# Editing a nanobody against a Mut7-C RNAse domain protein

The target is a Mut7-C RNAse domain-containing protein from Halobacteria.

Target sequence: MCGSLVTYLRMCGYDAAYALDRGIEADDRLLAVARGEGRTLLTRDRQLAARARASSAGSEREDEPGAGADGLLLESRAITGQLRELRAAGYDLTLADRPARCGRCNGPVETVSEGEETPEYAPSADIEAVWRCVECNQHFWRGSHWDSVERTLANL

Starting nanobody, numbered sequentially along the chain: QVQLQESGGGLVMTGGSLRLSCAVSGRTDSILAYAWFRQAPGKEREFVSGMDLDLEISYSADSVKDRFTISRDKTKNTVYLQMNSLKPEDTAVYYCAASTLNLWYFDYTPKAFDYWGQGTQVTVSS

Predicted structure:
């Protein structure tokens, strides 16, 4: 489980959950959460991925609400390799036009209104679009760091 | 409390190379980014190269992007700046900086960094 991968997926607009943020380390608990929430489990563990896919095979049954998860085995330990594997599996790795979620804490983000103050590290909301996380109050905007992430994803 | 100490500066001829080191000590578990900045006489401190630890990505200013590379040795807790093909306009005091902010979706500016070293002088002569 790689925190970097979760951050990239969130920047691409996916609802990506990180097991350690929820305190989940046991395989049976991971599978139960993925099944109950209808998630695809991304893992480097072959047996765990196979178990998650087995849940997906039963997901068309009508008698178990929330049943069914899918599993994707990641072969690479390196972040760029994992991103290539996701793209090969059909995931769209285009950066979202605006942040849907805070990359650090997964909290919702909101637009900062014109006339509102911004922290010293951030530009004025009068000059460009600024967002902030409602939970941790970190502010975001599209700057040169965003361009470098876009370049990384384009060069997969 | 994080302490940063730069070293490796000095005098070098045009076209030469230097490697700067930044020794990092203290409580670093909240650090999300490292960067190098520089300040030439009479000018404002400017971004040189940065590293986002969460995304595992590095980025350099356009003026140095083909010549300067940031790197990190986790075991030595040291951040480096490799400077190649040095030019007289690279003459400046170079600063190592660290941030606790998640830096994706914004620029590397001095106000985004919480911790600073004292700087090391690089002088590039003709």
């Amino acid at each position: 489980m790689c925190g970097s991968l979760v951050t990239y997926l969130r920047m691409c607009g996916y609802d990506a959950a990180y097991a350690l943020d929820r305190g989940i380390e046991a395989d049976d608990r991971l599978l139960a959460v993925a099944r109950g929430e209808g998630r695809t489990l991304l893992t480097r563990d072959r047996q765990l991925a196979a178990r998650a896919r087995a849940s997906s095979a039963g997901s068309e049954r009508e008698d178990e609400p929330g049943a069914g998860a899918d599993g994707l085995l990641l072969e690479s330990r390196a972040i760029t390799g994992q991103l290539r594997e996701l793209r090969a599996a059909g995931y769209d790795l285009t950066l979202a036009d605006r942040p849907a979620r805070c990359g650090r804490c997964n909290g919702p983000v909101e637009t900062v209104s014109e006339g509102e103050e911004t922290p010293e590290y951030a530009p004025s909301a009068d000059i460009e679009a600024v967002w902030r996380c409602v939970e941790c109050n970190q502010h975001f905007w599209r700057g040169s760091h965003w361009d470098s992430v876009e370049r990384t994803l384009a060069n997969l | 409390q994080v302490q940063l100490q730069e070293s490796g500066g000095g005098l070098v001829m045009t076209g030469g190379s230097l490697r700067l080191s930044c020794a990092v000590s203290g409580r670093t578990d909240s650090i999300l980014a490292y960067a190098w900045f520089r300040q030439a006489p009479g000018k404002e401190r400017e971004f040189v190269s940065g590293m986002d630890l969460d995304l595992e990505i590095s980025y350099s200013a356009d003026s140095v992007k083909d010549r300067f590379t940031i790197s990190r040795d986790k075991t030595k807790n040291t951040v480096y700046l490799q400077m190649n093909s040095l030019k007289p306009e690279d003459t400046a005091v170079y600063y190592c900086a660290a941030s606790t902010l998640n830096l994706w979706y914004f620029d590397y500016t001095p106000k985004a960094f919480d911790y600073w070293g004292q700087g090391t002088q690089v002088t590039v002569s003709s």

All structures and binding effects here are computed predictions, not measurements.

## Mutant 1: T100W and W104N

T100W with W104N is a predicted loss for binding. In the starting binder's CDR3, the backbone of Thr100 hydrogen-bonds to target Arg104, while Trp104 rests against target Thr7, Met11, Cys102 and Gly103. The mutant cannot be placed reliably, so its contacts are unknown. A small polar asparagine may cover that patch poorly, but the bulk added at 100 could also be responsible.

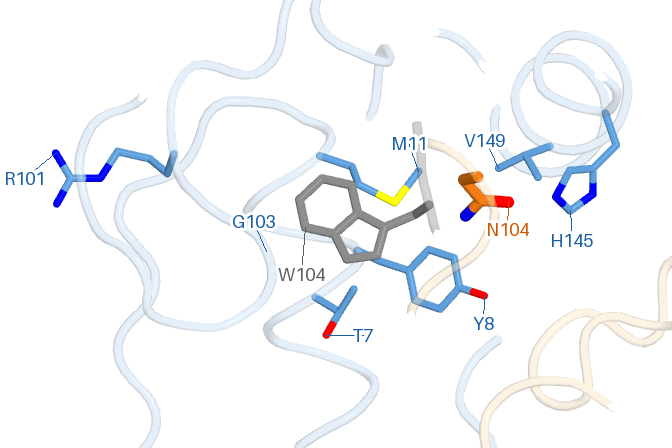
W104N near target Thr7, Met11 and Gly103, with the old side chain in gray, the new one in orange and target residues in blue. Only one of the repeated predictions is pictured each time, with dashes for its possible hydrogen bonds; the discussion ignores those that don't recur across predictions.

## Mutant 2: N102R and L103R

When N102R and L103R are modeled, the complex is destabilized. Binder Asn102 lies against target Arg104 and hydrogen-bonds through its backbone to Gln138, while binder Leu103 only grazes target Gln138 and His145. No dependable pose emerges. Adding positive charges near a target arginine plausibly causes repulsion.

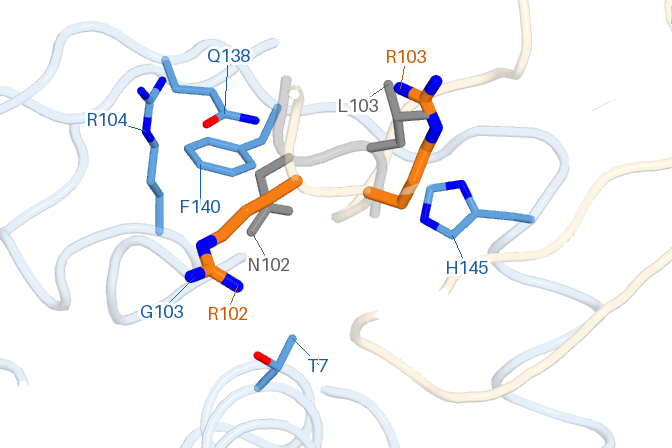
N102R and L103R near target Arg104, Gln138 and His145.

## Mutant 3: Y105V and D107I

The Y105V, D107I mutant should bind far less tightly than the best design so far, by prediction. Binder Tyr105 fits among target Met11, Pro99, Phe140 and Trp146, and binder Asp107 hydrogen-bonds to the side chain and backbone of target Ser144. The new pose is uncertain, but valine lacks the ring's reach, and an isoleucine side chain cannot hydrogen-bond.

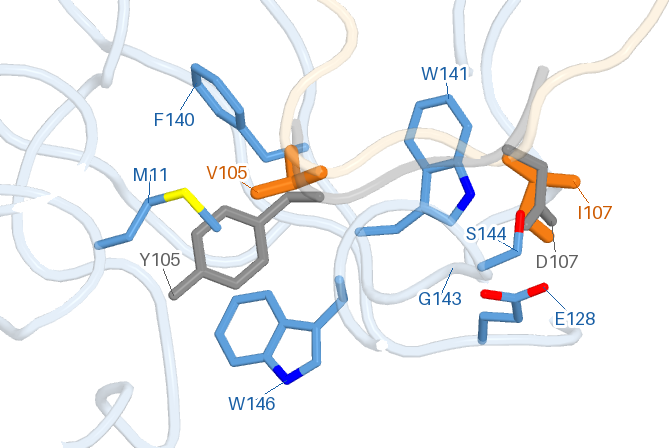
Y105V and D107I near target Met11, Phe140, Ser144 and Trp146.

## Mutant 4: Y108A and A112P

With Y108A and A112P, the binder is expected to bind less strongly. In CDR3, Tyr108 leans on target His145 and Ala112 just brushes target Tyr121. Alanine removes a ring and proline restricts the backbone. Without a trustworthy pose, either could explain the loss.

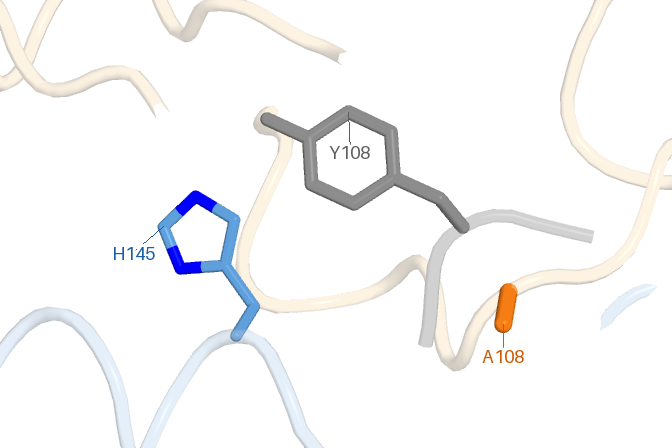
Y108A beside target His145, with the mutant laid onto the earlier design's pose.

## Mutant 5: D54G and Y105E

In predicted binding, D54G with Y105E is a large step backward. Asp54, in the binder's CDR2, hydrogen-bonds to Ser4 and Thr7 on a target helix, and glycine removes its side chain. Glutamate puts a charge where binder Tyr105 had largely nonpolar neighbors, which is probably costly, though the mutant's placement is unresolved.

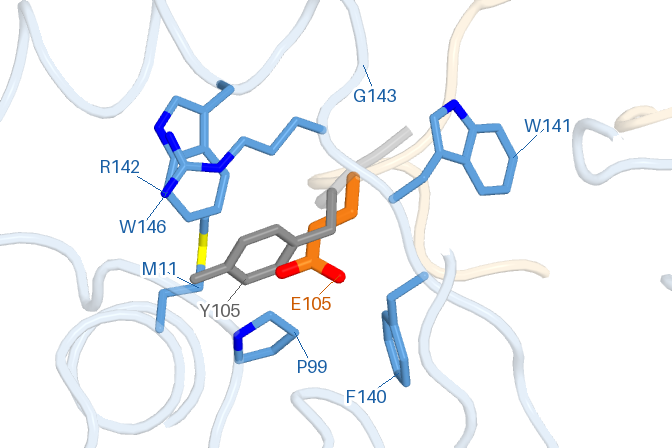
Y105E near target Met11, Pro99, Phe140 and Trp146.

## Mutant 6: D52S and F106K

D52S with F106K is a computed loss for binding. Binder Asp52, in CDR2, hydrogen-bonds to target His145. Binder Phe106 lies against target Trp141 and makes backbone hydrogen bonds with it and His145. Serine may be too short and lysine may fit poorly, but there is no reliable pose to check.

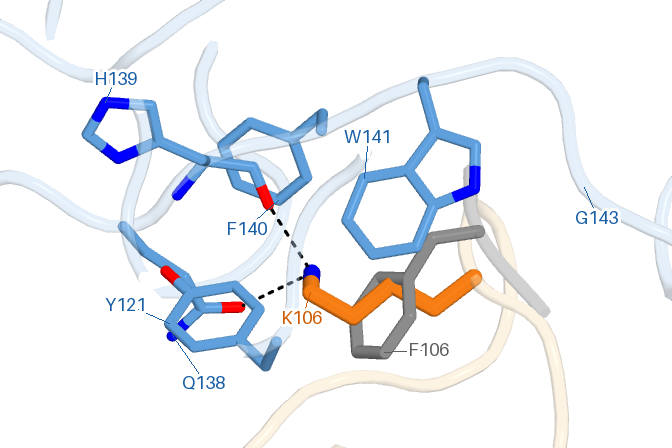
F106K near target His139, Phe140 and Trp141.

## Mutant 7: D54I and Y59V

When D54I and Y59V are modeled, the complex is about as stable as before. Binder Ile54 keeps the backbone hydrogen bond to target Ser4 and still touches Thr7, though without a hydrogen bond. Binder Val59, also in CDR2, hardly reaches target Ser148, which the tyrosine contacted. Elsewhere, binder Asp107 gains a hydrogen bond to target Trp141, perhaps offsetting the losses. The starting design remains the best so far.

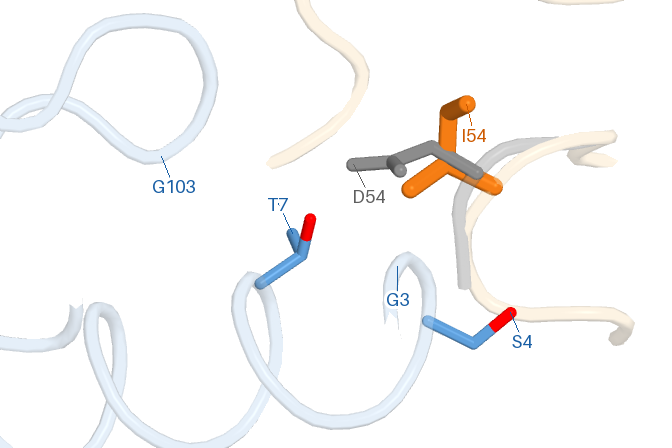
D54I near target Ser4 and Thr7.

## Mutant 8: L103F and F106N

The L103F, F106N mutant is predicted to bind more tightly than the best design so far. Binder Phe103 settles against target His145, which leucine only skimmed. Binder Asn106 keeps contact with target Trp141, adds Phe140, and hydrogen-bonds to the backbone of His139 and Trp141.

An amide side chain is well suited to pairing with exposed backbone at the end of a strand. Both changes look helpful, although their shares cannot be separated. Both edits are carried forward.

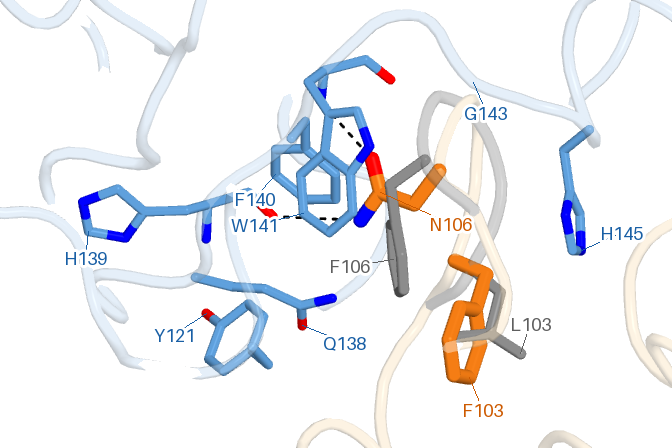
F106N and L103F near target His139, Phe140, Trp141 and His145.

## Mutant 9: D54L and N106F

With D54L and N106F, the binder is expected to bind less strongly. Binder Leu54 keeps the backbone bond to target Ser4 but loses the hydrogen bond to Thr7. Restoring binder Phe106 gives up asparagine's hydrogen bonds and leaves only contact with target Trp141. Since a similar edit at 54 was tolerated in mutant 7, position 106 is the likelier cause.

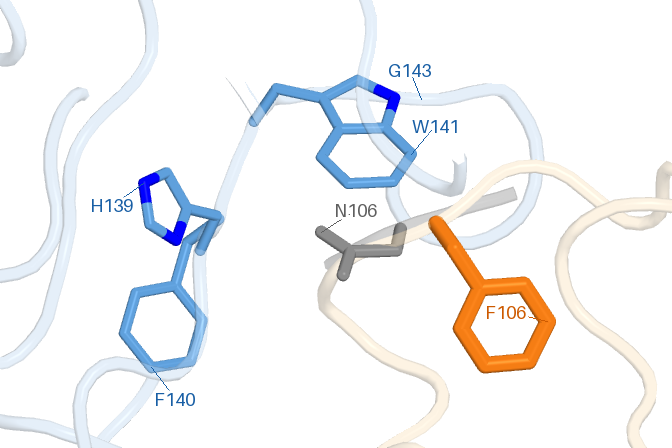
N106F near target His139, Phe140 and Trp141.

## Mutant 10: L32Y and W104M

In predicted binding, L32Y with W104M is an improvement over the best design so far. In CDR1, Leu32 has no consistent target contact at this stage, and Tyr32 only brushes target Arg104. Binder Met104 keeps tryptophan's contacts with target Met11, Pro99, Cys102 and Gly103, as well as Phe140, but drops Arg10.

A flexible nonpolar chain may fit this patch more comfortably than a rigid ring, though the contacts alone do not explain the gain. Both edits are carried forward.

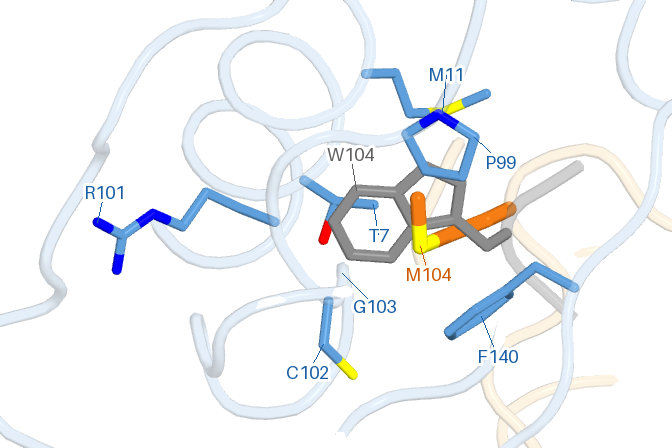
W104M among target Met11, Pro99, Cys102, Gly103 and Phe140.

## Mutant 11: D52E and Y108F

D52E with Y108F is a predicted loss for binding. Binder Glu52 still touches target His145 but loses aspartate's hydrogen bond, and binder Phe108 makes only slight contact with that histidine. Binder Tyr59 also loses the hydrogen bond it now makes there. Both edits are conservative, which suggests that the geometry around target His145 is exacting.

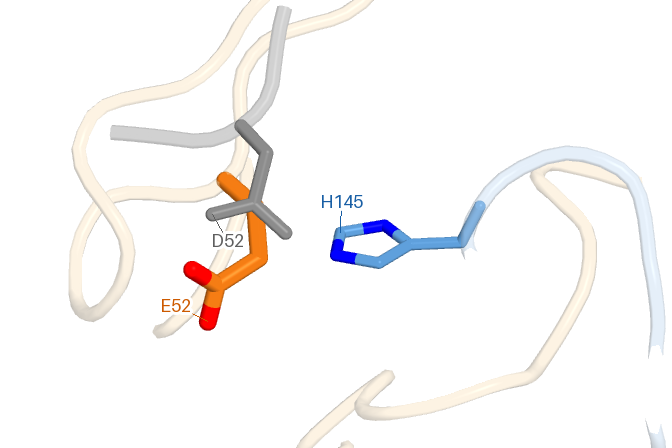
D52E beside target His145.

## Mutant 12: Y105W and N106F

When Y105W and N106F are modeled, the complex is strongly destabilized. Binder Trp105 spreads across target Asp97 to Pro99 and Phe140 to Arg142, but loses tyrosine's hydrogen bond to the Met11 backbone and the backbone bonds with Gly143 and Trp146. Binder Phe106 again sacrifices asparagine's hydrogen bonds. Broader contact apparently does not make up for these specific pairings.

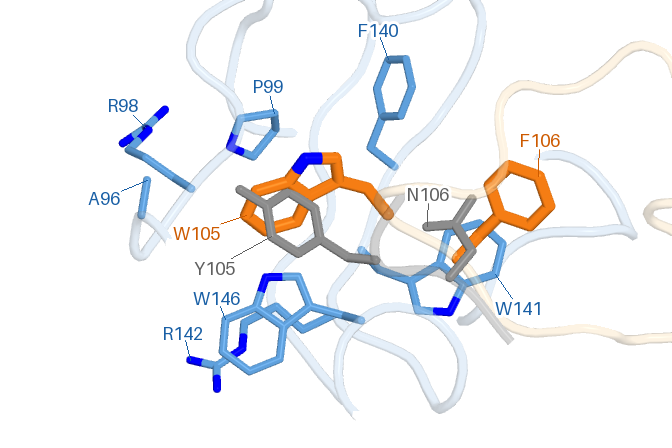
Y105W and N106F near target Arg98, Pro99, Trp141 and Trp146.

## Mutant 13: Y59N and N102E

The Y59N, N102E mutant is predicted to bind far less tightly than the best design so far. Binder Tyr59 now lies along target Ser144, His145 and Ser148 and hydrogen-bonds to His145, whereas asparagine scarcely reaches this helix. That wider role may explain why shortening it was tolerated earlier, in mutant 7. Binder Glu102 loses the hydrogen bond to the target Gly103 backbone and forms no salt bridge with nearby Arg104.

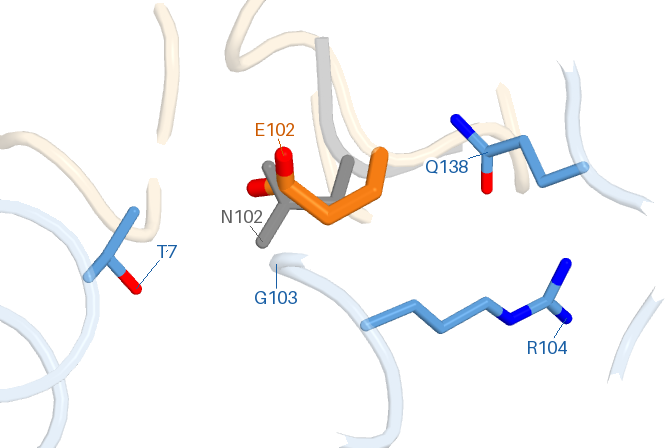
N102E near target Gly103, Arg104 and Gln138.

## Mutant 14: N102Y and M104Y

With N102Y and M104Y, the binder is expected to bind less strongly. Binder Tyr102 trades the hydrogen bond to the target Gly103 backbone for one to Thr7. Binder Tyr104 hydrogen-bonds to the target Arg10 backbone but loses contact with Cys102. Meanwhile, binder Ile57 and Tyr59 lose interactions with target His145, so the larger rings may shift how the binder sits.

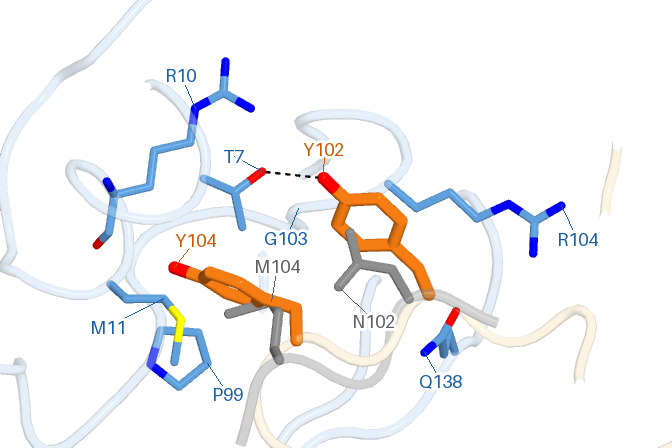
M104Y and N102Y near target Thr7, Arg10, Met11 and Gly103.

## Mutant 15: Y59S and Y105E

In predicted binding, Y59S with Y105E is a large step backward. Binder Ser59 retains only a faint contact with target Ser148. Binder Glu105 still meets target Pro99 and Trp146, but loses Met11 and the backbone bond with Trp146. Both edits sacrifice a ring's reach, and the charge probably suits its nonpolar surroundings poorly.

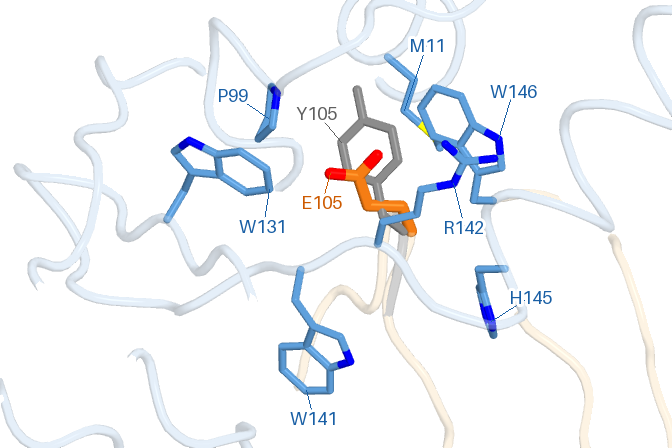
Y105E near target Met11, Pro99 and Trp146.

## Mutant 16: D52N and Y108L

D52N with Y108L is a large computed loss for binding. Binder Asn52 has no lasting target contact, whereas aspartate hydrogen-bonded to His145. Binder Leu108 still touches that histidine. Elsewhere in CDR2, Asp54, Ile57 and Tyr59 all lose interactions, suggesting that the carboxylate at 52 helps seat the loop, although the edit at 108 may contribute.

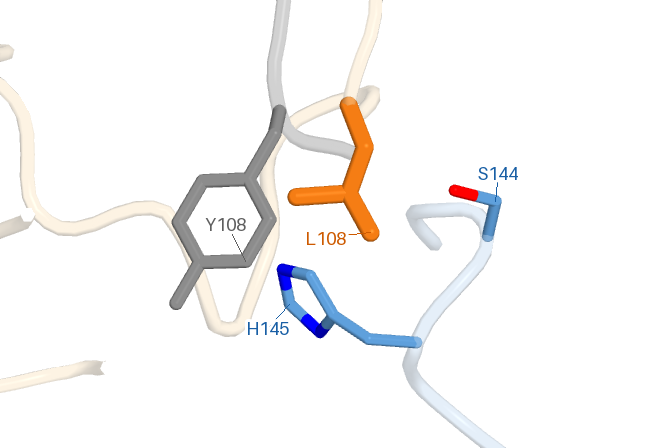
Y108L near target Ser144 and His145.

## Mutant 17: L55W and K111R

When L55W and K111R are modeled, the complex is greatly destabilized. Binder Leu55, in CDR2, nestles against target Thr7, Tyr8 and Met11. Tryptophan extends to target His145 but loses the backbone bond to Tyr8, and binder Asp52 and Tyr59 lose their hydrogen bonds to His145, perhaps through crowding. In CDR3, Arg111 stays beside target Glu120 and Tyr121 but lacks lysine's salt bridge to Glu120.

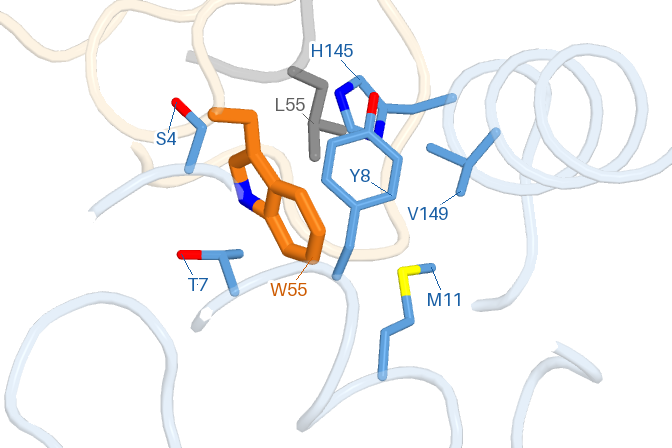
L55W near target Thr7, Tyr8, Met11 and His145.

## Mutant 18: D52I and L55F

The D52I, L55F mutant is predicted to bind less tightly than the best design so far. Binder Ile52 touches target His145 without a hydrogen bond. Binder Phe55 keeps leucine's contacts and adds target His145 and Val149, while binder Tyr59 loses its bond to His145. Extra nonpolar contact seems a poor exchange for those hydrogen bonds.

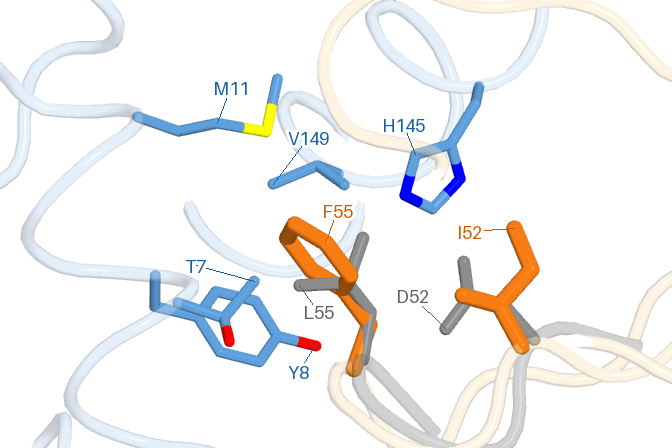
L55F and D52I near target Tyr8, Met11, His145 and Val149.

## What the target wants from a binder

The best design overall is mutant 10, carrying L32Y, L103F, W104M and F106N. It is predicted to bind far better than the start, with moderate confidence in the modeled interface.

Final sequence: QVQLQESGGGLVMTGGSLRLSCAVSGRTDSIYAYAWFRQAPGKEREFVSGMDLDLEISYSADSVKDRFTISRDKTKNTVYLQMNSLKPEDTAVYYCAASTLNFMYNDYTPKAFDYWGQGTQVTVSS

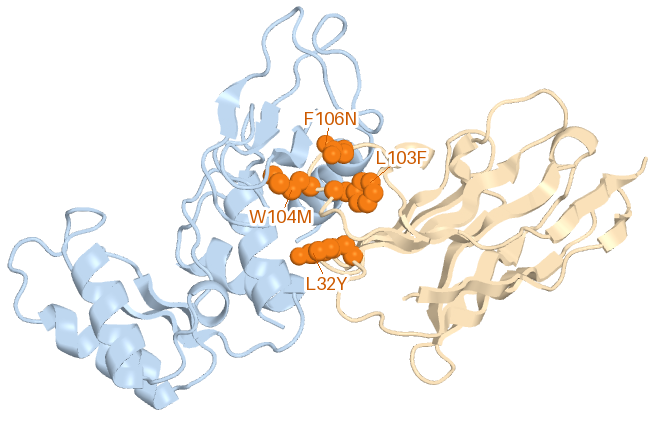
The final complex, with the target in pale blue, the binder in pale orange and side chains that differ from the start as orange spheres.

Because edits came in pairs, preferences at single positions are inferences. Around target His145, the predictions favor binder Asp52 and Tyr59 as hydrogen-bond partners, with the rings of Phe103 and Tyr108 alongside. Against the patch around target Met11 and Pro99, they favor a flexible nonpolar methionine at binder 104 and tyrosine at 105, with a modestly sized leucine at 55 on the neighboring helix surface.

For exposed target backbone, they favor small amides: binder Asn102 at target Gly103, and binder Asn106 at target His139 and Trp141. They also favor keeping binder Asp107 by target Ser144 and binder Lys111 by target Glu120. Binder position 54 appears more tolerant, and Tyr32 makes little direct contact.

The predictions argue against charge at binder 102, 103 or 105, larger rings at 55 or 105, and replacing Asp52 even conservatively. Above all, they disfavor added bulk that costs the hydrogen bonds to target His145 or the nearby backbone.